# Side-chain changes in a minibinder against SsrA-binding protein

The target is bacterial SsrA-binding protein.

Target sequence: MEIAVNRKARFNYEIVEDFEAGIALTGTEVKSLRQKKVNISDGYVLLRGPLVQLINCRIEPYEKGNIMNHDPLRPRNLLLKQKEIDRMRGKMHERGYALLPLKMYFKGRYVKVLIGLGKGKKSHDKRSSIREKDIRRDTEREMKDYK

Starting binder sequence: DEDIEELEEYRENLQIKLEELDKLEKASGGGSSSESKFKIKEIKDGIKEMIEDLTEQIELMKEEEEEEQQ

The predicted pose of the binder on its target:
Amino acid sequence: MEIAVNRKARFNYEIVEDFEAGIALTGTEVKSLRQKKVNISDGYVLLRGPLVQLINCRIEPYEKGNIMNHDPLRPRNLLLKQKEIDRMRGKMHERGYALLPLKMYFKGRYVKVLIGLGKGKKSHDKRSSIREKDIRRDTEREMKDYK
Amino acid sequence: DEDIEELEEYRENLQIKLEELDKLEKASGGGSSSESKFKIKEIKDGIKEMIEDLTEQIELMKEEEEEEQQ
């Protein structure tokens, strides 16, 4: 069951490869996703050593949650096999690549995220360019630290 | 049940990684740079959070199965 689609990613990036990942979620996040209360359009993925993190993905608080509700914008860890992580890391050493959530969906009873490896298109939209610069800066910082 | 087994496999692999990082911290003792210890601690904390989240997801799936059988 489809939860969200990132149409902006395919408009701004040429997607050359994709990866299906699991995602580590709290119980209140899963419940909010069942109501499709999520925005992945501003999201991106960072490689922090062995960790693969989905950044800037807003999952709205669950309406029936209490003080145990989640932070809507917390970084979320993605679940991938080591071979897939190594492949991502190898590609991310090349300039101009970014990792973006393409869609989020239920596969059976748990949530999957389709991650796109994309190369930025030359864009005339300054908002798109500013966002790409921010993603690149964050990515280069994490890749530099880990080598 | 295949869904639960897949999540349990992820969690098991993460527990193995956490043990490996614990060994690296012990081998580093007091000789490591503070930057290296900081990065290992951050990675360990991230893995612990993933394990906690996966445990909660698995418990939610099991509770939902029980409700469906009633």

All structures and binding effects described here come from modeling, and none has been tested by experiment.

## Polar edges of the two binder helices

Each variant is compared with the reference, the best design so far, initially the starting binder. The first has glycine in place of Lys17, arginine in place of Glu42 and glutamine in place of Met61. The original residues respectively hydrogen-bond to Gln82, pair with Arg48 and rest against Arg109 and Tyr110 of the target. Computed binding goes down sharply. No reliable pose emerges, although Arg42 might repel the target's Arg48.

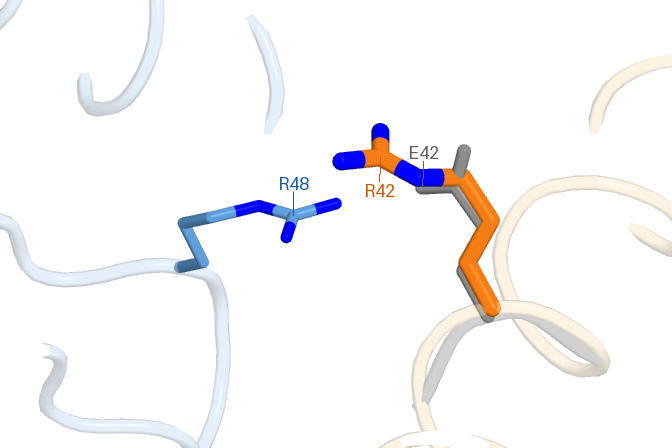
Arginine (orange) in place of Glu42 (gray), overlaid on the reference pose, with the target's Arg48 (blue). Dashes in these pictures mark polar contacts in a single prediction; the text counts only contacts that most of the models share.

The next variant carries tyrosine in place of Leu7, glutamate in place of Lys39 and histidine in place of Glu49, residues that meet the target's Tyr110, Asp145 and Arg74, respectively. It is predicted to be severely damaging. Its placement is uncertain, but crowding at Tyr110 and loss of the Arg74 salt bridge are possible causes.

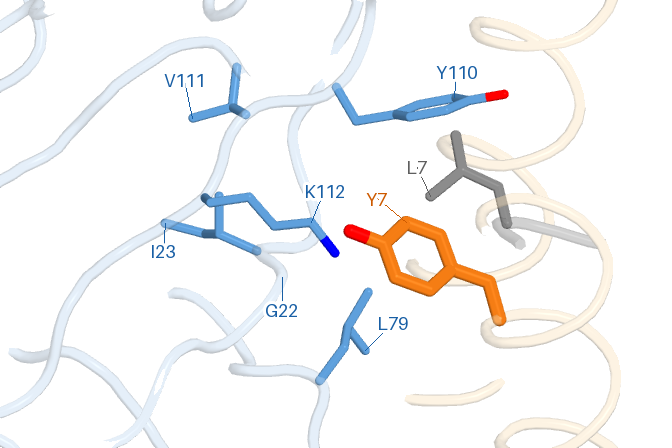
Tyrosine in place of Leu7, with target residues including Leu79, Tyr110 and Lys112.

## The middle of the second helix

Phenylalanine in place of Gly46 comes with valine in place of Ile47. Both original residues graze the target's Leu51, and Gly46 also grazes Asn77. The pair is predicted to be tolerated, with no clear gain, and the reference stands. Phe46 lies against the target's Arg48, Leu51 and Gln53, but contacts lost at Gln82 and Val30 may offset this.

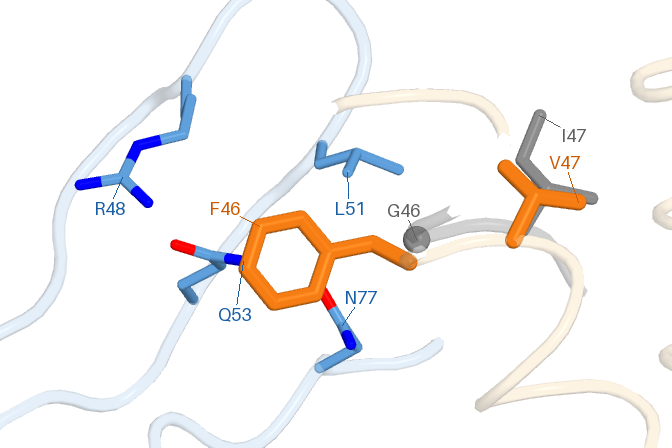
Phenylalanine in place of Gly46 and valine in place of Ile47, with the target's Arg48, Leu51, Gln53 and Asn77.

Another variant has glutamine in place of Glu56 and methionine in place of Gln57, which hydrogen-bond to the target backbone at Gly27 and Leu25, respectively. Computed binding goes down. The binder shifts, Gln56 loses steady contact, and Met57 meets the target's Leu79 and Tyr110. Giving up both backbone bonds together may loosen this end of the helix.

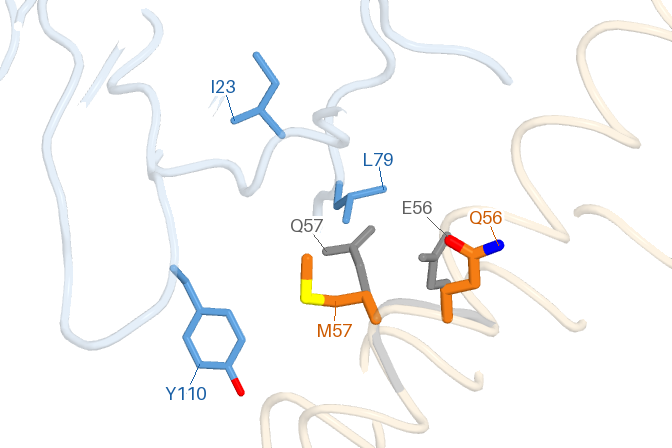
Methionine in place of Gln57 and glutamine in place of Glu56, with the reference overlaid on the new pose and the target's Ile23, Leu79 and Tyr110.

Methionine in place of Gln57 is next combined with leucine in place of Lys39 and isoleucine in place of Glu65. The old residues touch the target's Leu25, Asp145 and, faintly, Arg109. The combination is predicted to be damaging. Without a dependable pose, the cause remains open.

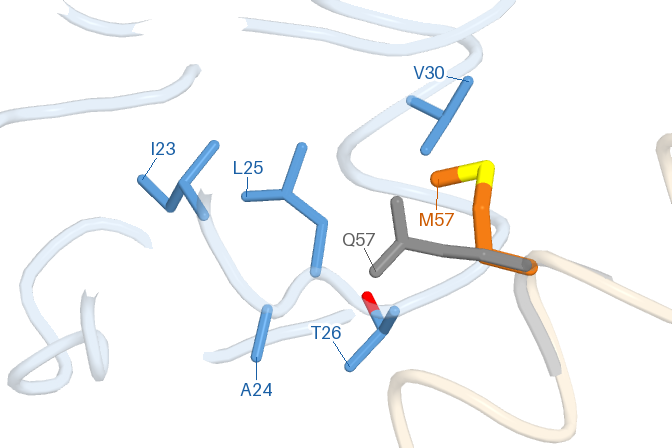
Methionine in place of Gln57, overlaid on the reference pose, with target residues including Ala24, Leu25 and Thr26.

## The helix ends and the target's Arg109

Glutamate in place of Asp1, arginine in place of Lys17 and arginine in place of Glu56 alter a faint contact with the target's Arg109 and hydrogen bonds to its Gln82 and Gly27. A steep fall in computed binding follows. The complex is not modeled reliably, but arginine cannot accept a backbone hydrogen bond as glutamate can.

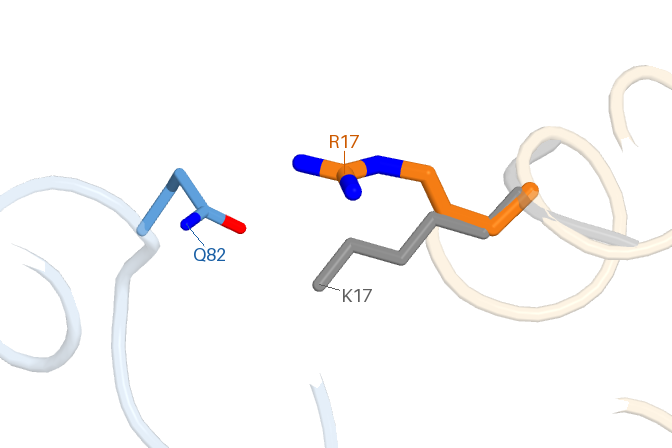
Arginine in place of Lys17, overlaid on the reference pose, with the target's Gln82.

Isoleucine in place of Glu65, which only brushes the target's Arg109, now accompanies methionine in place of Ser28 and alanine in place of Ser36, neither in steady contact. Computed binding goes up, and all three changes enter the reference. Ile65 rests against Arg109, probably along its aliphatic stem, while the binder's Glu68 gains a salt bridge to it. Met28 and Ala36 stay off the target but may stabilize the helices, so the credit cannot be assigned.

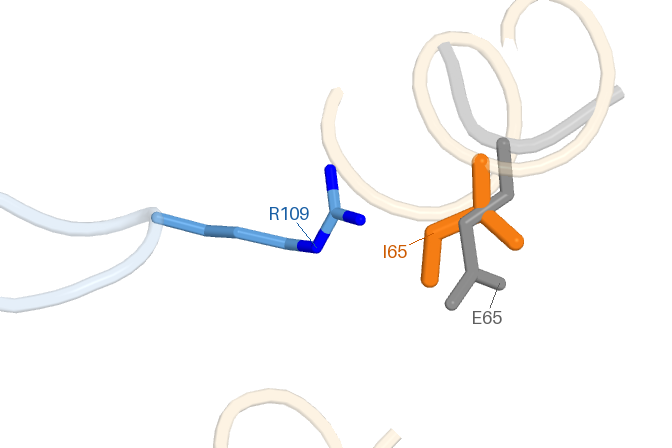
Isoleucine in place of Glu65, with the target's Arg109.

The following variant has tryptophan in place of Asp3, valine in place of Ile43 and aspartate in place of Ile65. On the target, Asp3 bonds to the Arg109 backbone and touches Tyr110, Ile43 touches Pro50, and Ile65 touches Arg109. These changes are predicted to be damaging. Trp3 spreads over target residues 108 to 110, Val43 keeps Pro50, and Asp65 pairs with Arg109. The binder's Glu68 loses its own bridge and Leu54 loses its packing, which may outweigh those gains.

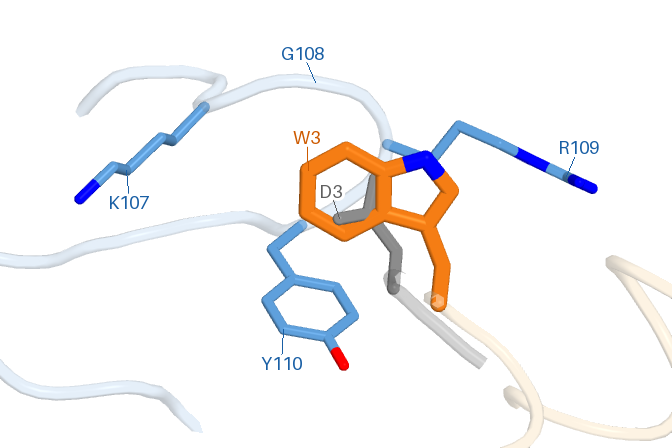
Tryptophan in place of Asp3, with the target's Lys107, Gly108, Arg109 and Tyr110.

## The target's Leu79, Leu51 and their surroundings

Phenylalanine in place of Tyr10, which lies on the target's Leu79, is paired with threonine in place of Gly46, which barely reaches Leu51 and Asn77. The pair is predicted to be advantageous and is carried forward. Phe10 covers the target's Leu79 and Leu80, while Thr46 and Ile43 both settle against its Leu51. Better nonpolar burial is a likely reason, though neither change is tested alone.

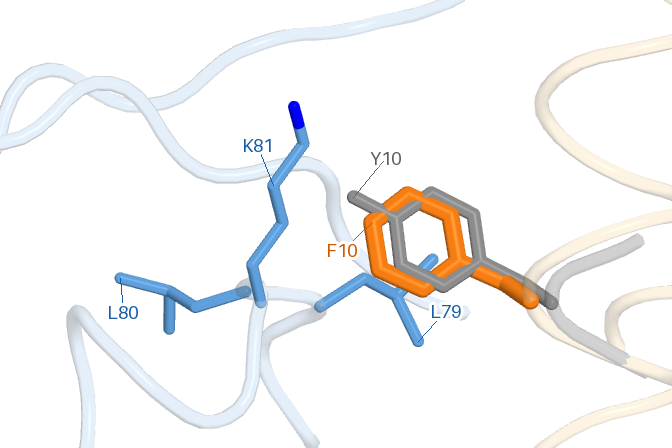
Phenylalanine in place of Tyr10, with the target's Leu79, Leu80 and Lys81.

Arginine in place of Lys17 returns, with glutamine in place of Glu42 and tyrosine in place of Glu68. In this reference, Lys17 bonds to the target's Gln82, Glu42 has no steady partner, and Glu68 pairs with the target's Arg109. Computed binding goes down. Arg17 only skims the target's Pro50 and the other two make no lasting contact, so the lost polar interactions probably matter.

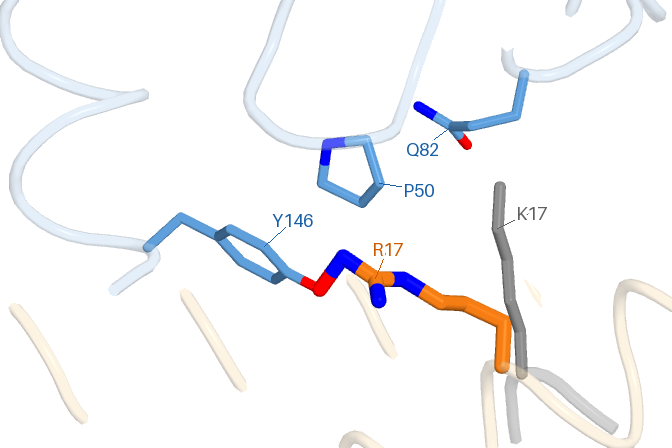
Arginine in place of Lys17, with the target's Pro50, Gln82 and Tyr146.

## The target's Tyr110 and the segment from Ile23 to Gly27

Alanine in place of Asp3, alanine in place of Glu35 and leucine in place of Lys39 come next. Asp3 engages the target's Arg109 and Tyr110, Glu35 has no steady contact, and Lys39 grazes its Asp145. Computed binding is essentially unchanged, and the reference is kept. Ala3 still touches Tyr110, and new packing of Leu54 on the target's Ala24 may compensate for polar bonds lost at Arg109 and Tyr110.

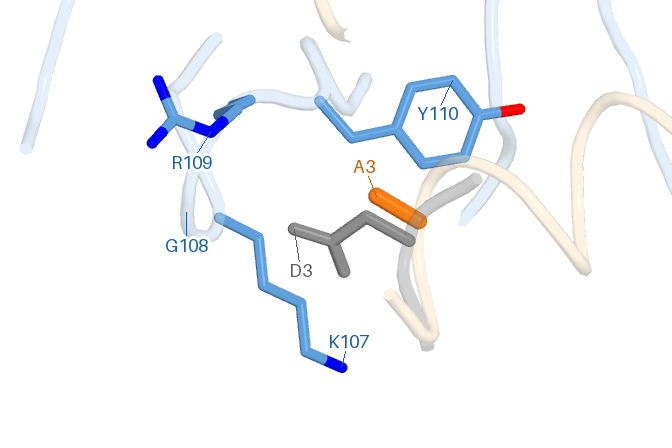
Alanine in place of Asp3, with the target's Lys107, Gly108, Arg109 and Tyr110.

Aspartate in place of Glu35 is joined by phenylalanine in place of Asp53 and glutamate in place of Leu60. Glu35 is free, Asp53 lies on the target's Ala24 and Leu25 while pairing with Arg74, and Leu60 touches its Gly27. The result is predicted to be highly damaging. Phe53 reaches the target's Leu79 but cannot form the salt bridge, and Glu60 makes no steady contact. The binder shifts, which probably explains the bonds lost at the start of its first helix.

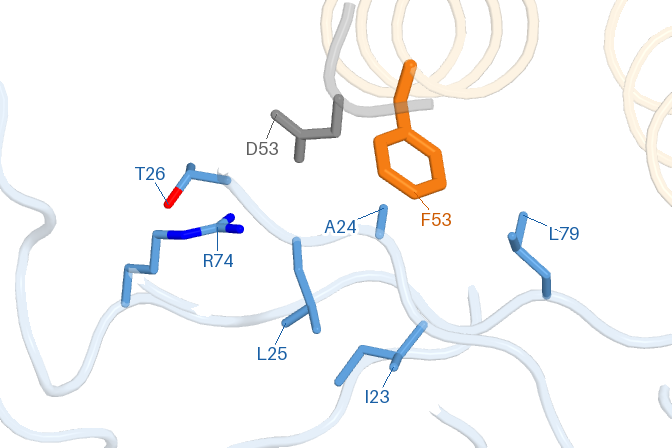
Phenylalanine in place of Asp53, with target residues including Ala24, Leu25, Arg74 and Leu79.

With valine in place of Asp1 and proline in place of Asp53, the changes fall on the salt-bridge partners of the target's Arg109 and Arg74. Computed binding drops steeply, and no trustworthy pose is found. Besides removing charge, proline probably disrupts the second helix.

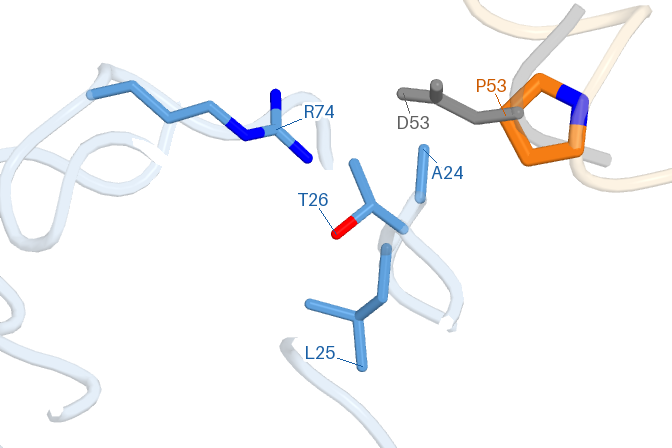
Proline in place of Asp53, with the target's Ala24, Leu25, Thr26 and Arg74.

A further variant has glycine in place of Asp1, valine in place of Glu6 and methionine in place of Leu54. Asp1 pairs with the target's Arg109, Glu6 bonds to its Tyr110 and Lys112, and Leu54 rests on its Leu79. Computed binding goes far down. Met54 preserves its contact, but Gly1 has none and Val6 scarcely reaches Tyr110, suggesting that the missing acidic groups are costly.

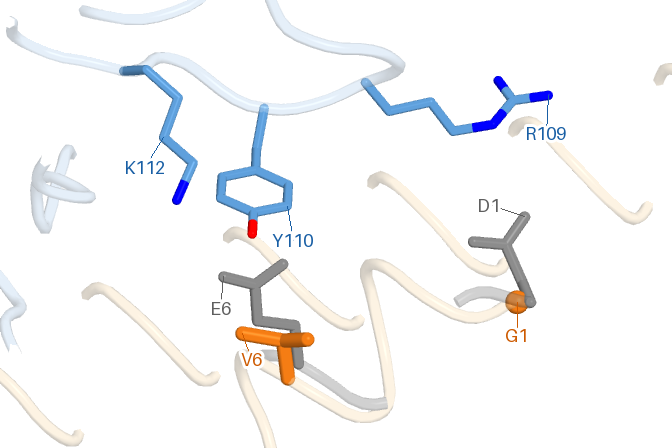
Valine in place of Glu6 and glycine in place of Asp1, with the target's Arg109, Tyr110 and Lys112.

Valine in place of Glu6 also appears with phenylalanine in place of both Leu54 and Gln57. The old residues engage the target's Tyr110 and Lys112, its Leu79, and its backbone at Ile23 and Leu25, respectively. This set is predicted to be strongly damaging. The pose is unresolved, but the rings may crowd the interface, compounding the loss of Glu6.

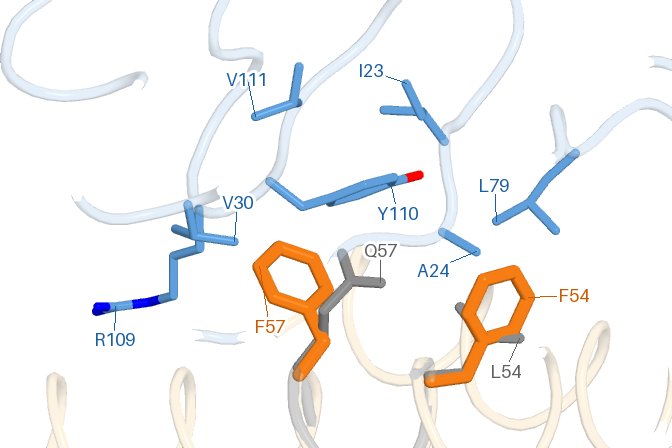
Phenylalanine in place of Gln57 and Leu54, overlaid on the reference pose, with target residues including Ile23, Ala24, Leu79 and Tyr110.

Methionine in place of Gln57, the partner of the target's Ile23 and Leu25 backbone, is now accompanied by arginine in place of Gln15 and alanine in place of Ser32, both without steady contact. Computed binding goes up, and this variant becomes the reference. Met57 sits against the target's Ala24 and Tyr110, while Arg15 and Ala32 remain off the interface. Nonpolar packing may repay the lost hydrogen bonds, but both earlier Met57 variants fare worse than their reference, so any benefit seems to depend on context.

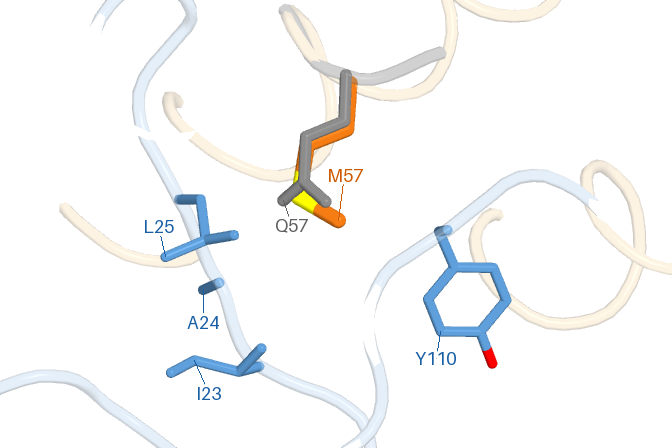
Methionine in place of Gln57, with the target's Ile23, Ala24, Leu25 and Tyr110.

## The target's Arg74 and Pro50

Arginine in place of Asp53, methionine in place of Glu56 and leucine in place of Ile65 alter contacts with the target's Arg74, its Thr26 and Gly27, and its Arg109, respectively. The variant is predicted to be damaging. Arg53 brings positive charge close to Arg74, which also loses its bridge to the binder's Glu49. Met56 disengages and Leu65 barely reaches Arg109, so repulsion and lost contacts may both contribute.

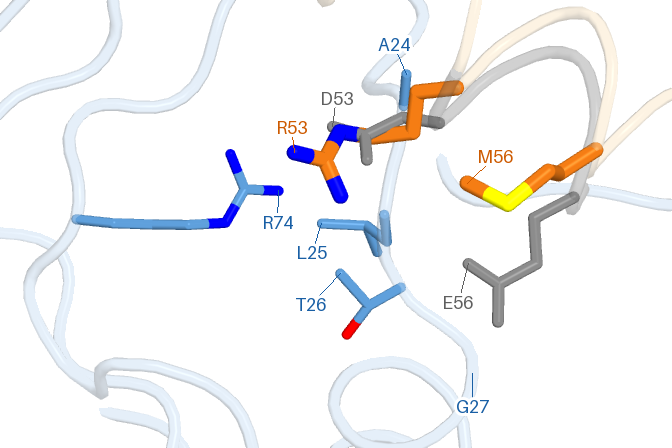
Arginine in place of Asp53 and methionine in place of Glu56, with target residues including Thr26, Gly27 and Arg74.

Alanine in place of Asp3, which holds the target's Arg109 and Tyr110, is combined with tryptophan in place of Ile43, which lies on its Pro50 and Leu51. Computed binding goes down. Trp43 touches the target's Gly49, Pro50 and Tyr146 but leaves Leu51, and Ala3 hardly meets Tyr110. Since Ala3 is tolerated in an earlier combination, the bulky ring is the likelier cause, though it is not isolated.

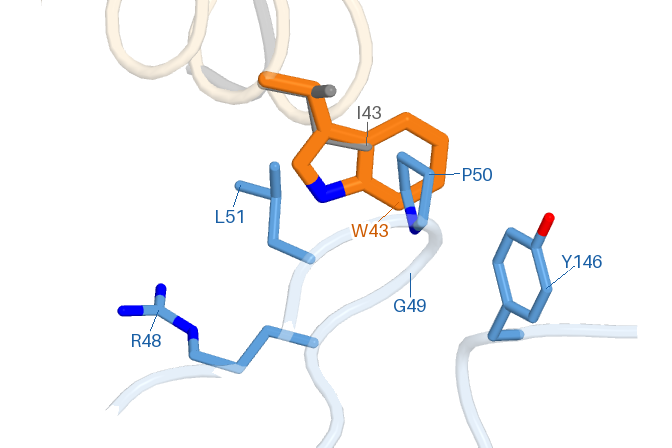
Tryptophan in place of Ile43, with target residues including Pro50, Leu51 and Tyr146.

## What the target favors

The best design is the variant that introduces Arg15, Ala32 and Met57, and it also inherits Phe10, Met28, Ala36, Thr46 and Ile65. Its predicted binding is far above that of the starting binder, and its interface is modeled with confidence.

Final binder sequence: DEDIEELEEFRENLRIKLEELDKLEKAMGGGASSEAKFKIKEIKDTIKEMIEDLTEMIELMKEEIEEEQQ

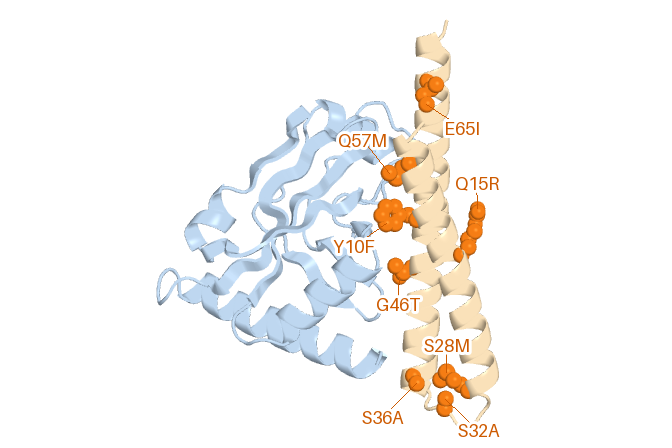
The final complex, with the target in pale blue, the binder in pale orange and side chains that differ from the start as orange spheres.

The predictions favor nonpolar packing bordered by acidic groups, although grouped changes leave individual contributions uncertain. The binder's Phe10 and Leu54 cover the target's Leu79, Ile43 and Thr46 cover Leu51, and Leu7, Met57 and Met61 meet Tyr110, with Ile65 against Arg109.

Among polar positions, the models favor the binder's Glu49 and Asp53 opposite the target's Arg74, Glu42 opposite Arg48, and Asp1, Glu64 and Glu68 around Arg109. Glu6 and Glu56 supply hydrogen bonds to the target's Tyr110 and Gly27 backbone. The predictions argue against stripping these acidic groups, placing positive charge opposite the target's arginines, or putting proline within the second helix. Combinations with larger aromatic residues at binder positions 3, 7, 43, 53, 54 or 57 also lower computed binding, even where the ring finds new contacts.